Mutations at the interface of a nanobody designed against ZapA

The target is the cell division protein ZapA from Zymobacter. Its site is an almost entirely helical surface, where hydrophobic side chains lie among polar and charged ones.

Target sequence: MSDSPTTTNITLLGHTYTISCRPGEEGALLRSARYLDNALEGIKSRIKTHDNEKIALMAALNITHELLDCLSTLKDQKHQVEGMISRLEGALARVDRQLSPKE

Starting nanobody: QVQLVESGGGLVQPGGSLRLSCAASGFNINGFRMSWVRQAPGEGFEWVSSILFVGLTKDGDSAKGRFTTSRDDAKNTLYLQMSNLQPEDTGVYYCATRFPGIDSKPFESWGQGTQVTVSS

Co-folded model of the target and the binder:
Amino acid sequence: MSDSPTTTNITLLGHTYTISCRPGEEGALLRSARYLDNALEGIKSRIKTHDNEKIALMAALNITHELLDCLSTLKDQKHQVEGMISRLEGALARVDRQLSPKE
Amino acid sequence: QVQLVESGGGLVQPGGSLRLSCAASGFNINGFRMSWVRQAPGEGFEWVSSILFVGLTKDGDSAKGRFTTSRDDAKNTLYLQMSNLQPEDTGVYYCATRFPGIDSKPFESWGQGTQVTVSS
Repeated sequence: MSDSPTTTNITLLGHTYTISCRPGEEGALLRSARYLDNALEGIKSRIKTHDNEKIALMAALNITHELLDCLSTLKDQKHQVEGMISRLEGALARVDRQLSPKE
Repeated sequence: QVQLVESGGGLVQPGGSLRLSCAASGFNINGFRMSWVRQAPGEGFEWVSSILFVGLTKDGDSAKGRFTTSRDDAKNTLYLQMSNLQPEDTGVYYCATRFPGIDSKPFESWGQGTQVTVSS
């Protein structure tokens, strides 16, 4: 039996949805749904509207903004790690010269 | 009834430490970016740090290496651990959240602020 899709149930704005996913992805999907539902419910409580489409669009915009900021931060962190690797490689080269006999 | 209430400010000597708290009610903070912002006397607002809703932190220049931002989702509370405080860190510290609005101004919530004073 090959890896068949599985399903899991998520709750968004009080409604339950059955979502298909790969086996083993259920936990990540549930975490995603929890974050999304927190954003949806938070927006709903603030703008006091019954328009779920507007609530969903506002949540999607906020999440998209957060995603792009995360991507920018990861890019900056990658550059920092690359710099640390370069400094370590330099230090190792200095130690190697000190340990290599050259008379 | 969205409320943000800061606490933990006070008077400390240079080199000292403080932990600020921001208790949130009316929404769950783990769905939103939360930020610390400060204002020194007679100056504009300065962004200190943020924690993104997934838990990743971003630090402003003033916070790097000295301040740690964290949150406790069970208590719905944001924290700022400040260390090696200097007189330049004196000011009112606010926690804030903001998200864009459709057809209206962005929704924005700020606390009342907590005073941090660093002097001998």

All structures and binding outcomes here are computed, and none has been measured. Numbering is sequential along each chain rather than by an antibody scheme. Mutations are always in the binder, and each design is compared with the parent sequence, the best so far, which changes only where stated.

Mutating Phe27 to Met in CDR1 and Phe53 to Met in CDR2 leaves the predicted hold on the target about as it was. Met53 keeps the ring's contacts with target Tyr35, Ile63 and Glu66 and adds a backbone hydrogen bond to that glutamate. Position 27 loses a faint contact with target Gly42.

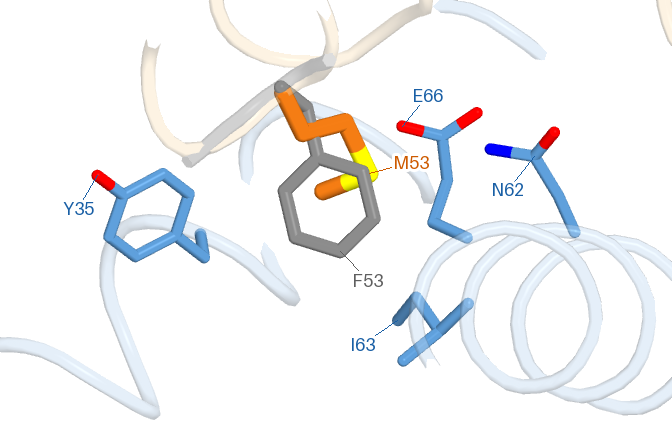
Phe53 to Met, with the old side chain gray, the new one orange, and target Tyr35, Asn62, Ile63 and Glu66 blue. Here and below, any dashes link polar atoms that lie close in one sampled model; some don't hold up in repeat predictions, and the text doesn't count them.

The binder bearing Leu52 to Ile in CDR2 is predicted to engage the target less tightly. Leucine rests against target Cys70, whereas the variant cannot be placed reliably, so contacts do not explain the loss.

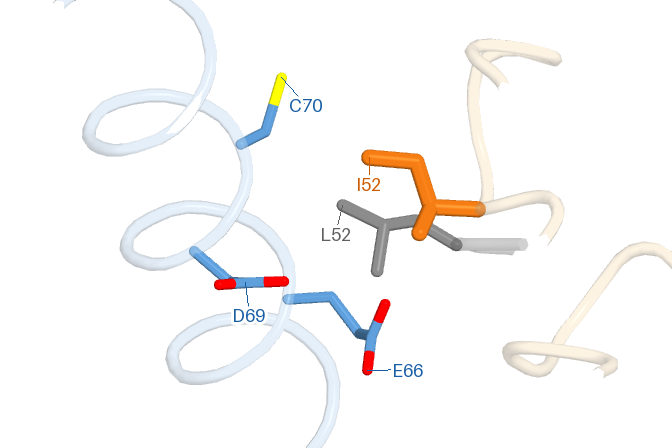
Leu52 to Ile beside target Glu66, Asp69 and Cys70.

Predicted binding with Phe53 to Met alone improves, and this design becomes the parent sequence. Methionine again meets target Tyr35, Ile63 and Glu66, and its flexibility may allow the added backbone hydrogen bond. By inference, Met27 offset this benefit earlier.

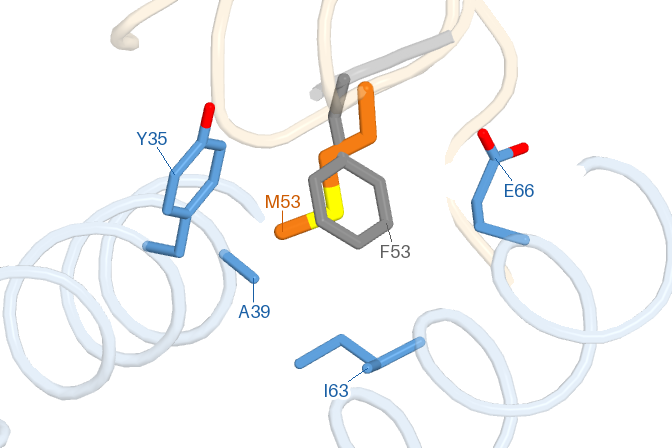
Phe53 to Met among target Tyr35, Ile63 and Glu66.

With Asn30 to Arg in CDR1, binding is expected to stay roughly level. A hydrogen bond to target Asn38 gives way to packing against that residue and target Glu41. Binder Asn28 and Leu52 lose contacts while CDR3 gains some at target Met58 and Leu61, perhaps an even trade.

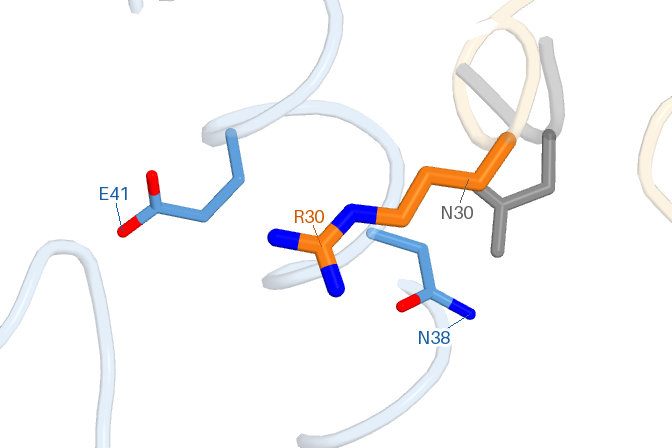
Asn30 to Arg near target Asn38 and Glu41, with the old binder overlaid on the new pose.

The variant combining Leu52 to Phe with Phe107 to Glu in CDR3 is predicted to associate far more strongly and becomes the parent sequence. Where leucine reached only target Cys70, the ring also covers target Glu66, Asp69 and Thr73. Glu107 turns a glancing contact with target Arg46 into a salt bridge. Binder Thr57 gains a backbone hydrogen bond to target Gln77, while binder Lys58 loses its salt bridge to target Asp69. Broader packing and charge pairing could both contribute.

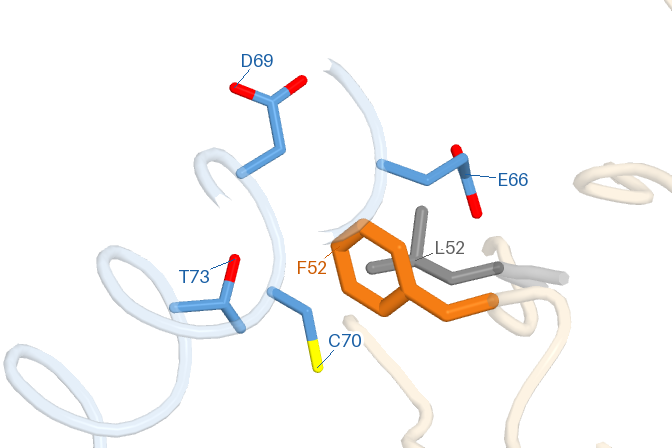
Leu52 to Phe beside target Glu66, Asp69, Cys70 and Thr73.

With Val54 to Ser in CDR2, the modelled complex seems much more loosely bound. Valine only grazes target Tyr35 and Cys70, whereas serine contacts that tyrosine and hydrogen bonds to target Glu66. However, the binder shifts, and its Asn28 and Asn30 lose their hydrogen bonds to target Asn38, which may outweigh the local gain.

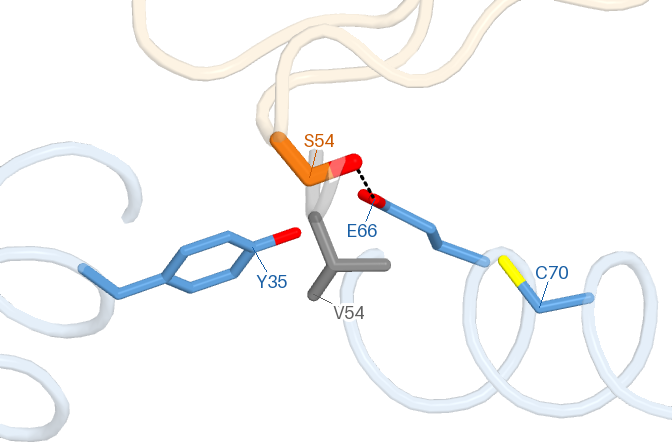
Val54 to Ser near target Tyr35, Glu66 and Cys70.

Combining Asn30 to Arg with Val54 to Ser leaves the predicted hold far looser. Ser54 again bonds to target Glu66, and Arg30 lies against target Asn38 and Glu41. The binder again moves and gives up both hydrogen bonds to target Asn38, and its Phe32 parts from target Ala39.

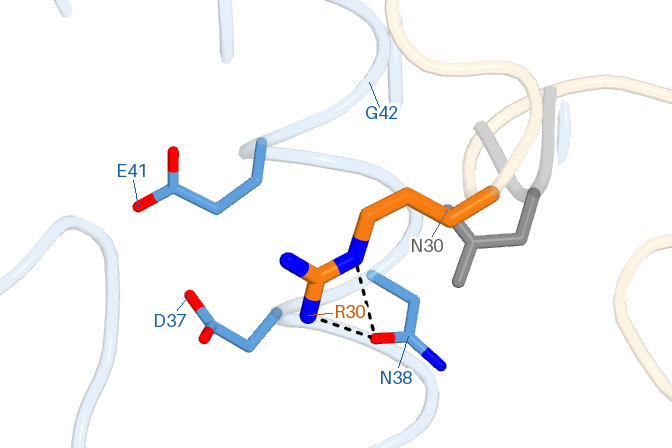
Asn30 to Arg beside target Asn38 and Glu41, with the old binder superposed on the new pose.

The binder bearing Phe32 to Leu in CDR1 is predicted to engage far less tightly. The ring covers target Ala39, Gly42 and Ile43, while the variant has no dependable placement. Alanine and glycine leave a shallow patch on a helix, which a broad ring plausibly fills better than leucine.

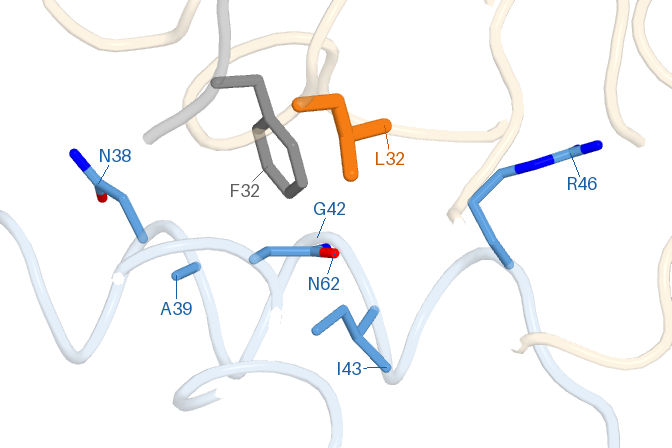
Phe32 to Leu near target Ala39, Gly42 and Ile43.

Computed binding with Asn30 to Gly and Phe52 to Leu worsens. Glycine gives up the hydrogen bond to target Asn38 and most contact with target Tyr35, while leucine retains only target Cys70. Either loss could matter, and the restored salt bridge from binder Lys58 to target Asp69 does not appear to compensate.

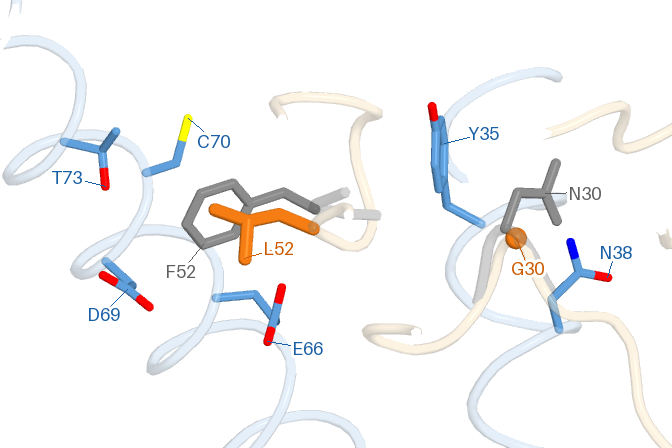
Asn30 to Gly and Phe52 to Leu with target Tyr35, Asn38 and Cys70.

With Phe32 to Trp and Phe52 to Glu, binding is expected to decrease sharply. No trustworthy arrangement emerges, so the cause is uncertain. Tryptophan may be too bulky for the patch around target Gly42, and glutamate may be repelled by target Glu66 and Asp69, which Phe52 covered.

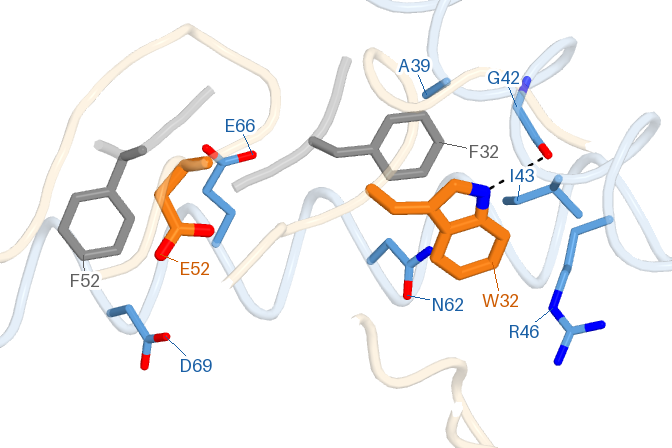
Phe32 to Trp and Phe52 to Glu with target Gly42, Glu66 and Asp69.

The variant carrying Phe52 to Leu and, in CDR3, Ile102 to Arg is predicted to associate far more weakly. Position 52 again keeps only target Cys70. Ile102 lay against target Lys54 and Met58, whereas arginine brings a positive charge close to that lysine, probably adding repulsion to the lost packing.

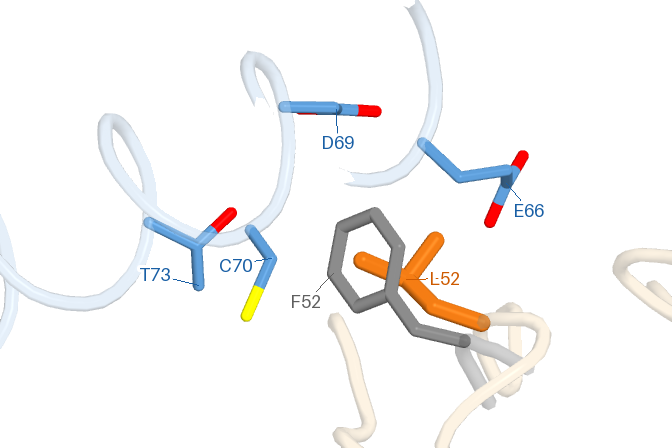
Phe52 to Leu beside target Glu66, Asp69, Cys70 and Thr73.

With Phe52 to Leu and Glu107 to Leu, the modelled complex seems more loosely bound. Leu107 still touches target Arg46 but cannot form a salt bridge, and Leu52 loses target Glu66, Asp69 and Thr73. New backbone hydrogen bonds to target Ser45 and Arg46 apparently fall short of replacing these contacts.

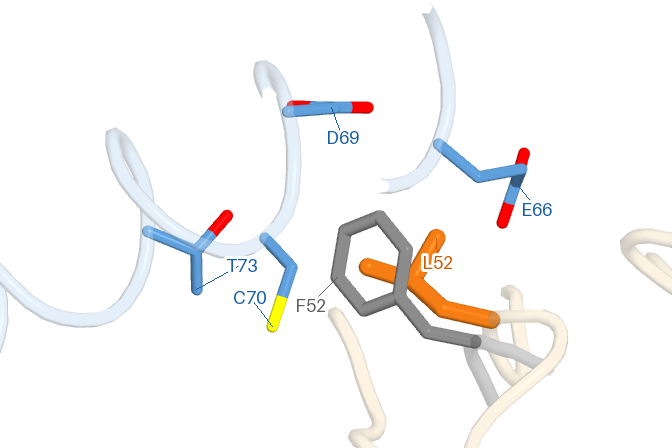
Phe52 to Leu with target Glu66, Asp69, Cys70 and Thr73.

Mutating Pro100 to Tyr and Gly101 to Val in CDR3 leaves the predicted hold tighter, and both enter the parent sequence. Proline touched target Ile43, Met58 and Asn62, while tyrosine meets target Asn62 and His65, with a backbone hydrogen bond to the former. Glycine only brushed target Met58, but valine settles against it and target Ile47. Binder Phe99 also reaches target Ile43 and Ile47. Together, the fuller packing seems to outweigh the loss of the salt bridge from binder Glu107 to target Arg46.

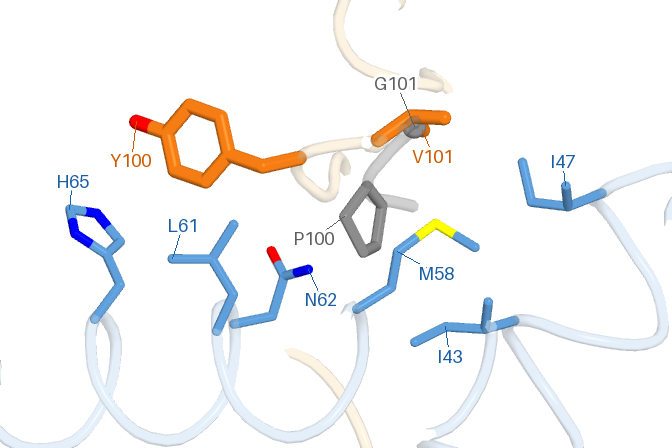
Pro100 to Tyr and Gly101 to Val among target Ile47, Met58, Asn62 and His65.

The binder bearing Phe27 to Tyr is predicted to engage about as tightly as the parent sequence. Phenylalanine skims target Gly42, Ser45 and Arg46. Tyrosine leans more firmly on the arginine, but binder Gly26 loses its backbone hydrogen bond to the serine, possibly cancelling the gain.

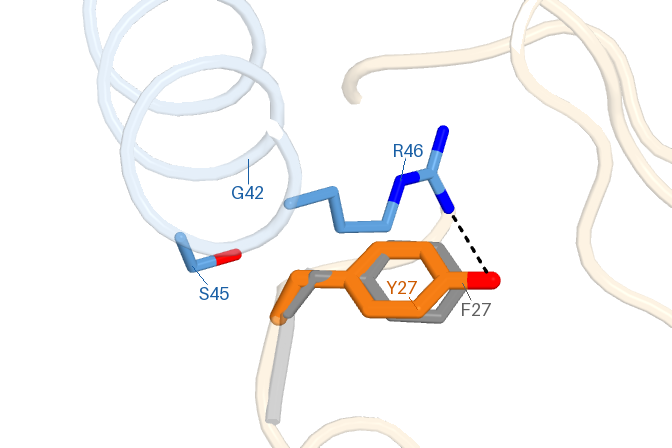
Phe27 to Tyr near target Gly42, Ser45 and Arg46.

Predicted binding with Phe99 to Asp and Ile102 to Tyr, both in CDR3, worsens greatly. In the parent sequence, Phe99 contacts target Ile43, Arg46 and Ile47, and Ile102 contacts target Lys54, Leu57 and Met58. The variant cannot be positioned with confidence, so burial of a charge and crowding by tyrosine remain only possibilities.

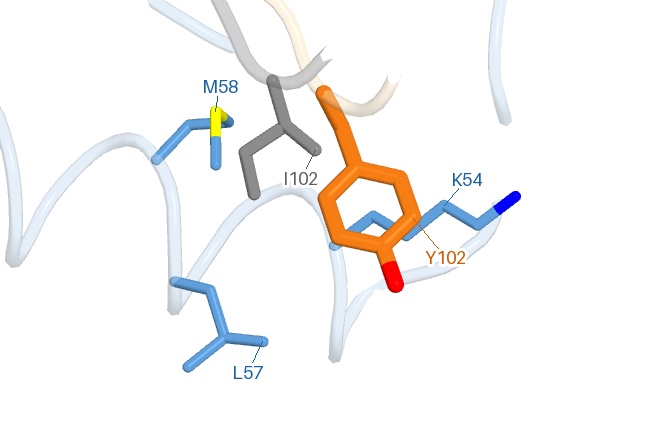
Ile102 to Tyr beside target Lys54, Leu57 and Met58.

With Phe27 to Thr and Tyr100 to Asp, binding is expected to fall steeply. Position 27 stays marginal, whereas Asp100 loses target His65 and the backbone hydrogen bond to target Asn62. Binder Phe32, Val101 and Ile102 also shed contacts. This suggests a loosened CDR3, although neither mutation is tested alone.

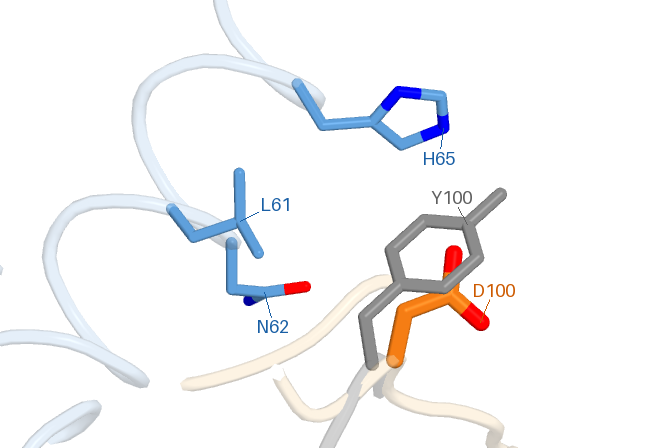
Tyr100 to Asp near target Leu61, Asn62 and His65.

The variant with Gly31 to Asn in CDR1 and Met53 to Leu is predicted to associate more weakly. Asn31 hydrogen bonds to the backbone of target Asn38, which glycine scarcely reached. Leu53 keeps target Tyr35 and Glu66 but loses target Ile63, perhaps lacking the reach of methionine or phenylalanine. The two effects cannot be separated.

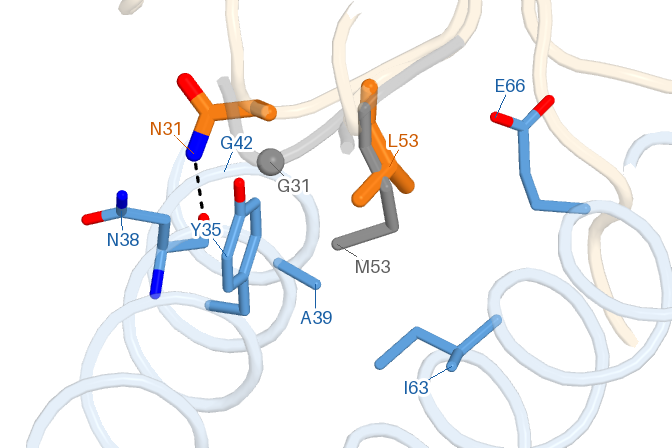
Gly31 to Asn and Met53 to Leu among target Tyr35, Asn38, Ile63 and Glu66.

With Lys58 to Ala in CDR2 and Thr97 to Leu in CDR3, the modelled complex seems about as tightly bound. Position 58 largely releases target Thr73, and position 97 loses a slight contact with target Arg46. Binder Glu107 regains its salt bridge while binder Gly26 and Phe32 lose contacts, so the changes may balance.

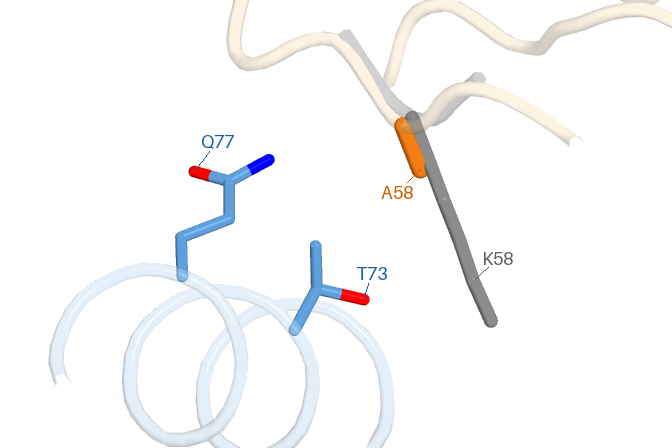
Lys58 to Ala near target Thr73 and Gln77.

Reverting Phe52 to Leu and Tyr100 to Pro leaves the predicted hold far looser. Leu52 retains only target Glu66, and Pro100 touches target Leu61 instead of Asn62 and His65. Binder Leu56, Thr57 and Lys58 also lose contacts, suggesting that CDR2 and CDR3 both suffer.

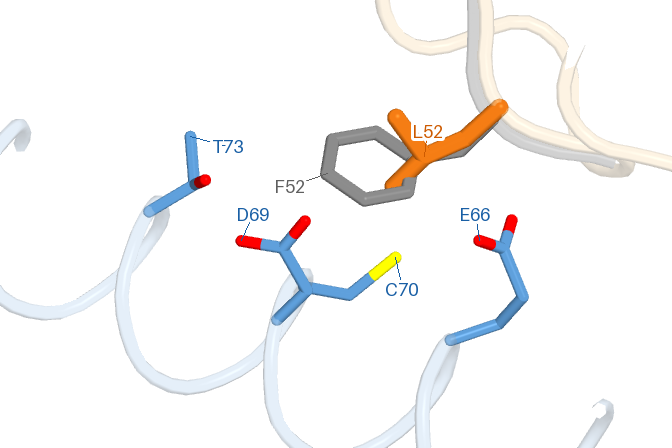
Phe52 to Leu near target Glu66, Asp69, Cys70 and Thr73.

The best design overall carries Leu52 to Phe, Phe53 to Met, Pro100 to Tyr, Gly101 to Val and Phe107 to Glu. Its interface is modelled with confidence, and it is predicted to bind far better than the starting nanobody.

Final sequence: QVQLVESGGGLVQPGGSLRLSCAASGFNINGFRMSWVRQAPGEGFEWVSSIFMVGLTKDGDSAKGRFTTSRDDAKNTLYLQMSNLQPEDTGVYYCATRFYVIDSKPEESWGQGTQVTVSS

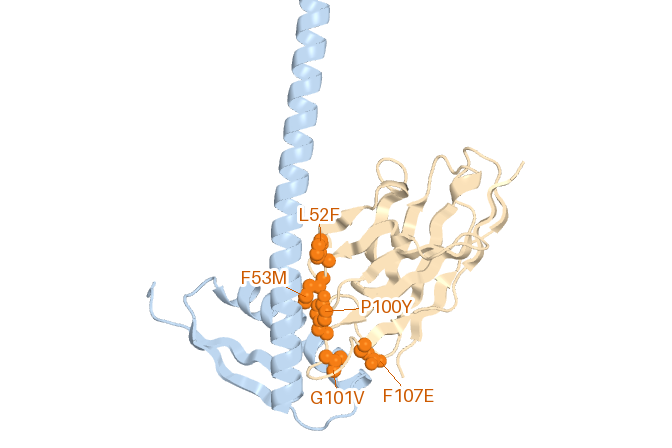
The final complex, with the target pale blue, the binder pale orange and side chains that differ from the start as orange spheres.

The predictions favor a binder that covers these helices with well-fitted hydrophobic side chains, supported by hydrogen bonds. In CDR1, they favor Phe32 over the shallow patch at target Ala39 and Gly42, with Asn28 and Asn30 bonding to target Asn38. In CDR2, they favor an aromatic ring at position 52 spanning target Glu66 to Thr73, a flexible methionine at 53 reaching target Ile63, and valine at 54. In CDR3, where the evidence comes from paired mutations, they favor aromatic residues at 99 and 100 and aliphatic ones at 101 and 102, facing target Ile43, Ile47, Met58 and His65. Binder Glu107 is retained, but its salt bridge appears dispensable.

The predictions argue against leucine at binder position 32, isoleucine at 52 and serine at 54. Less directly, they disfavor leucine at 52 or 53, acidic residues in place of the rings at 52, 99 and 100, and a positive charge beside target Lys54. An added hydrogen bond seems to offer little when established contacts are lost along with it.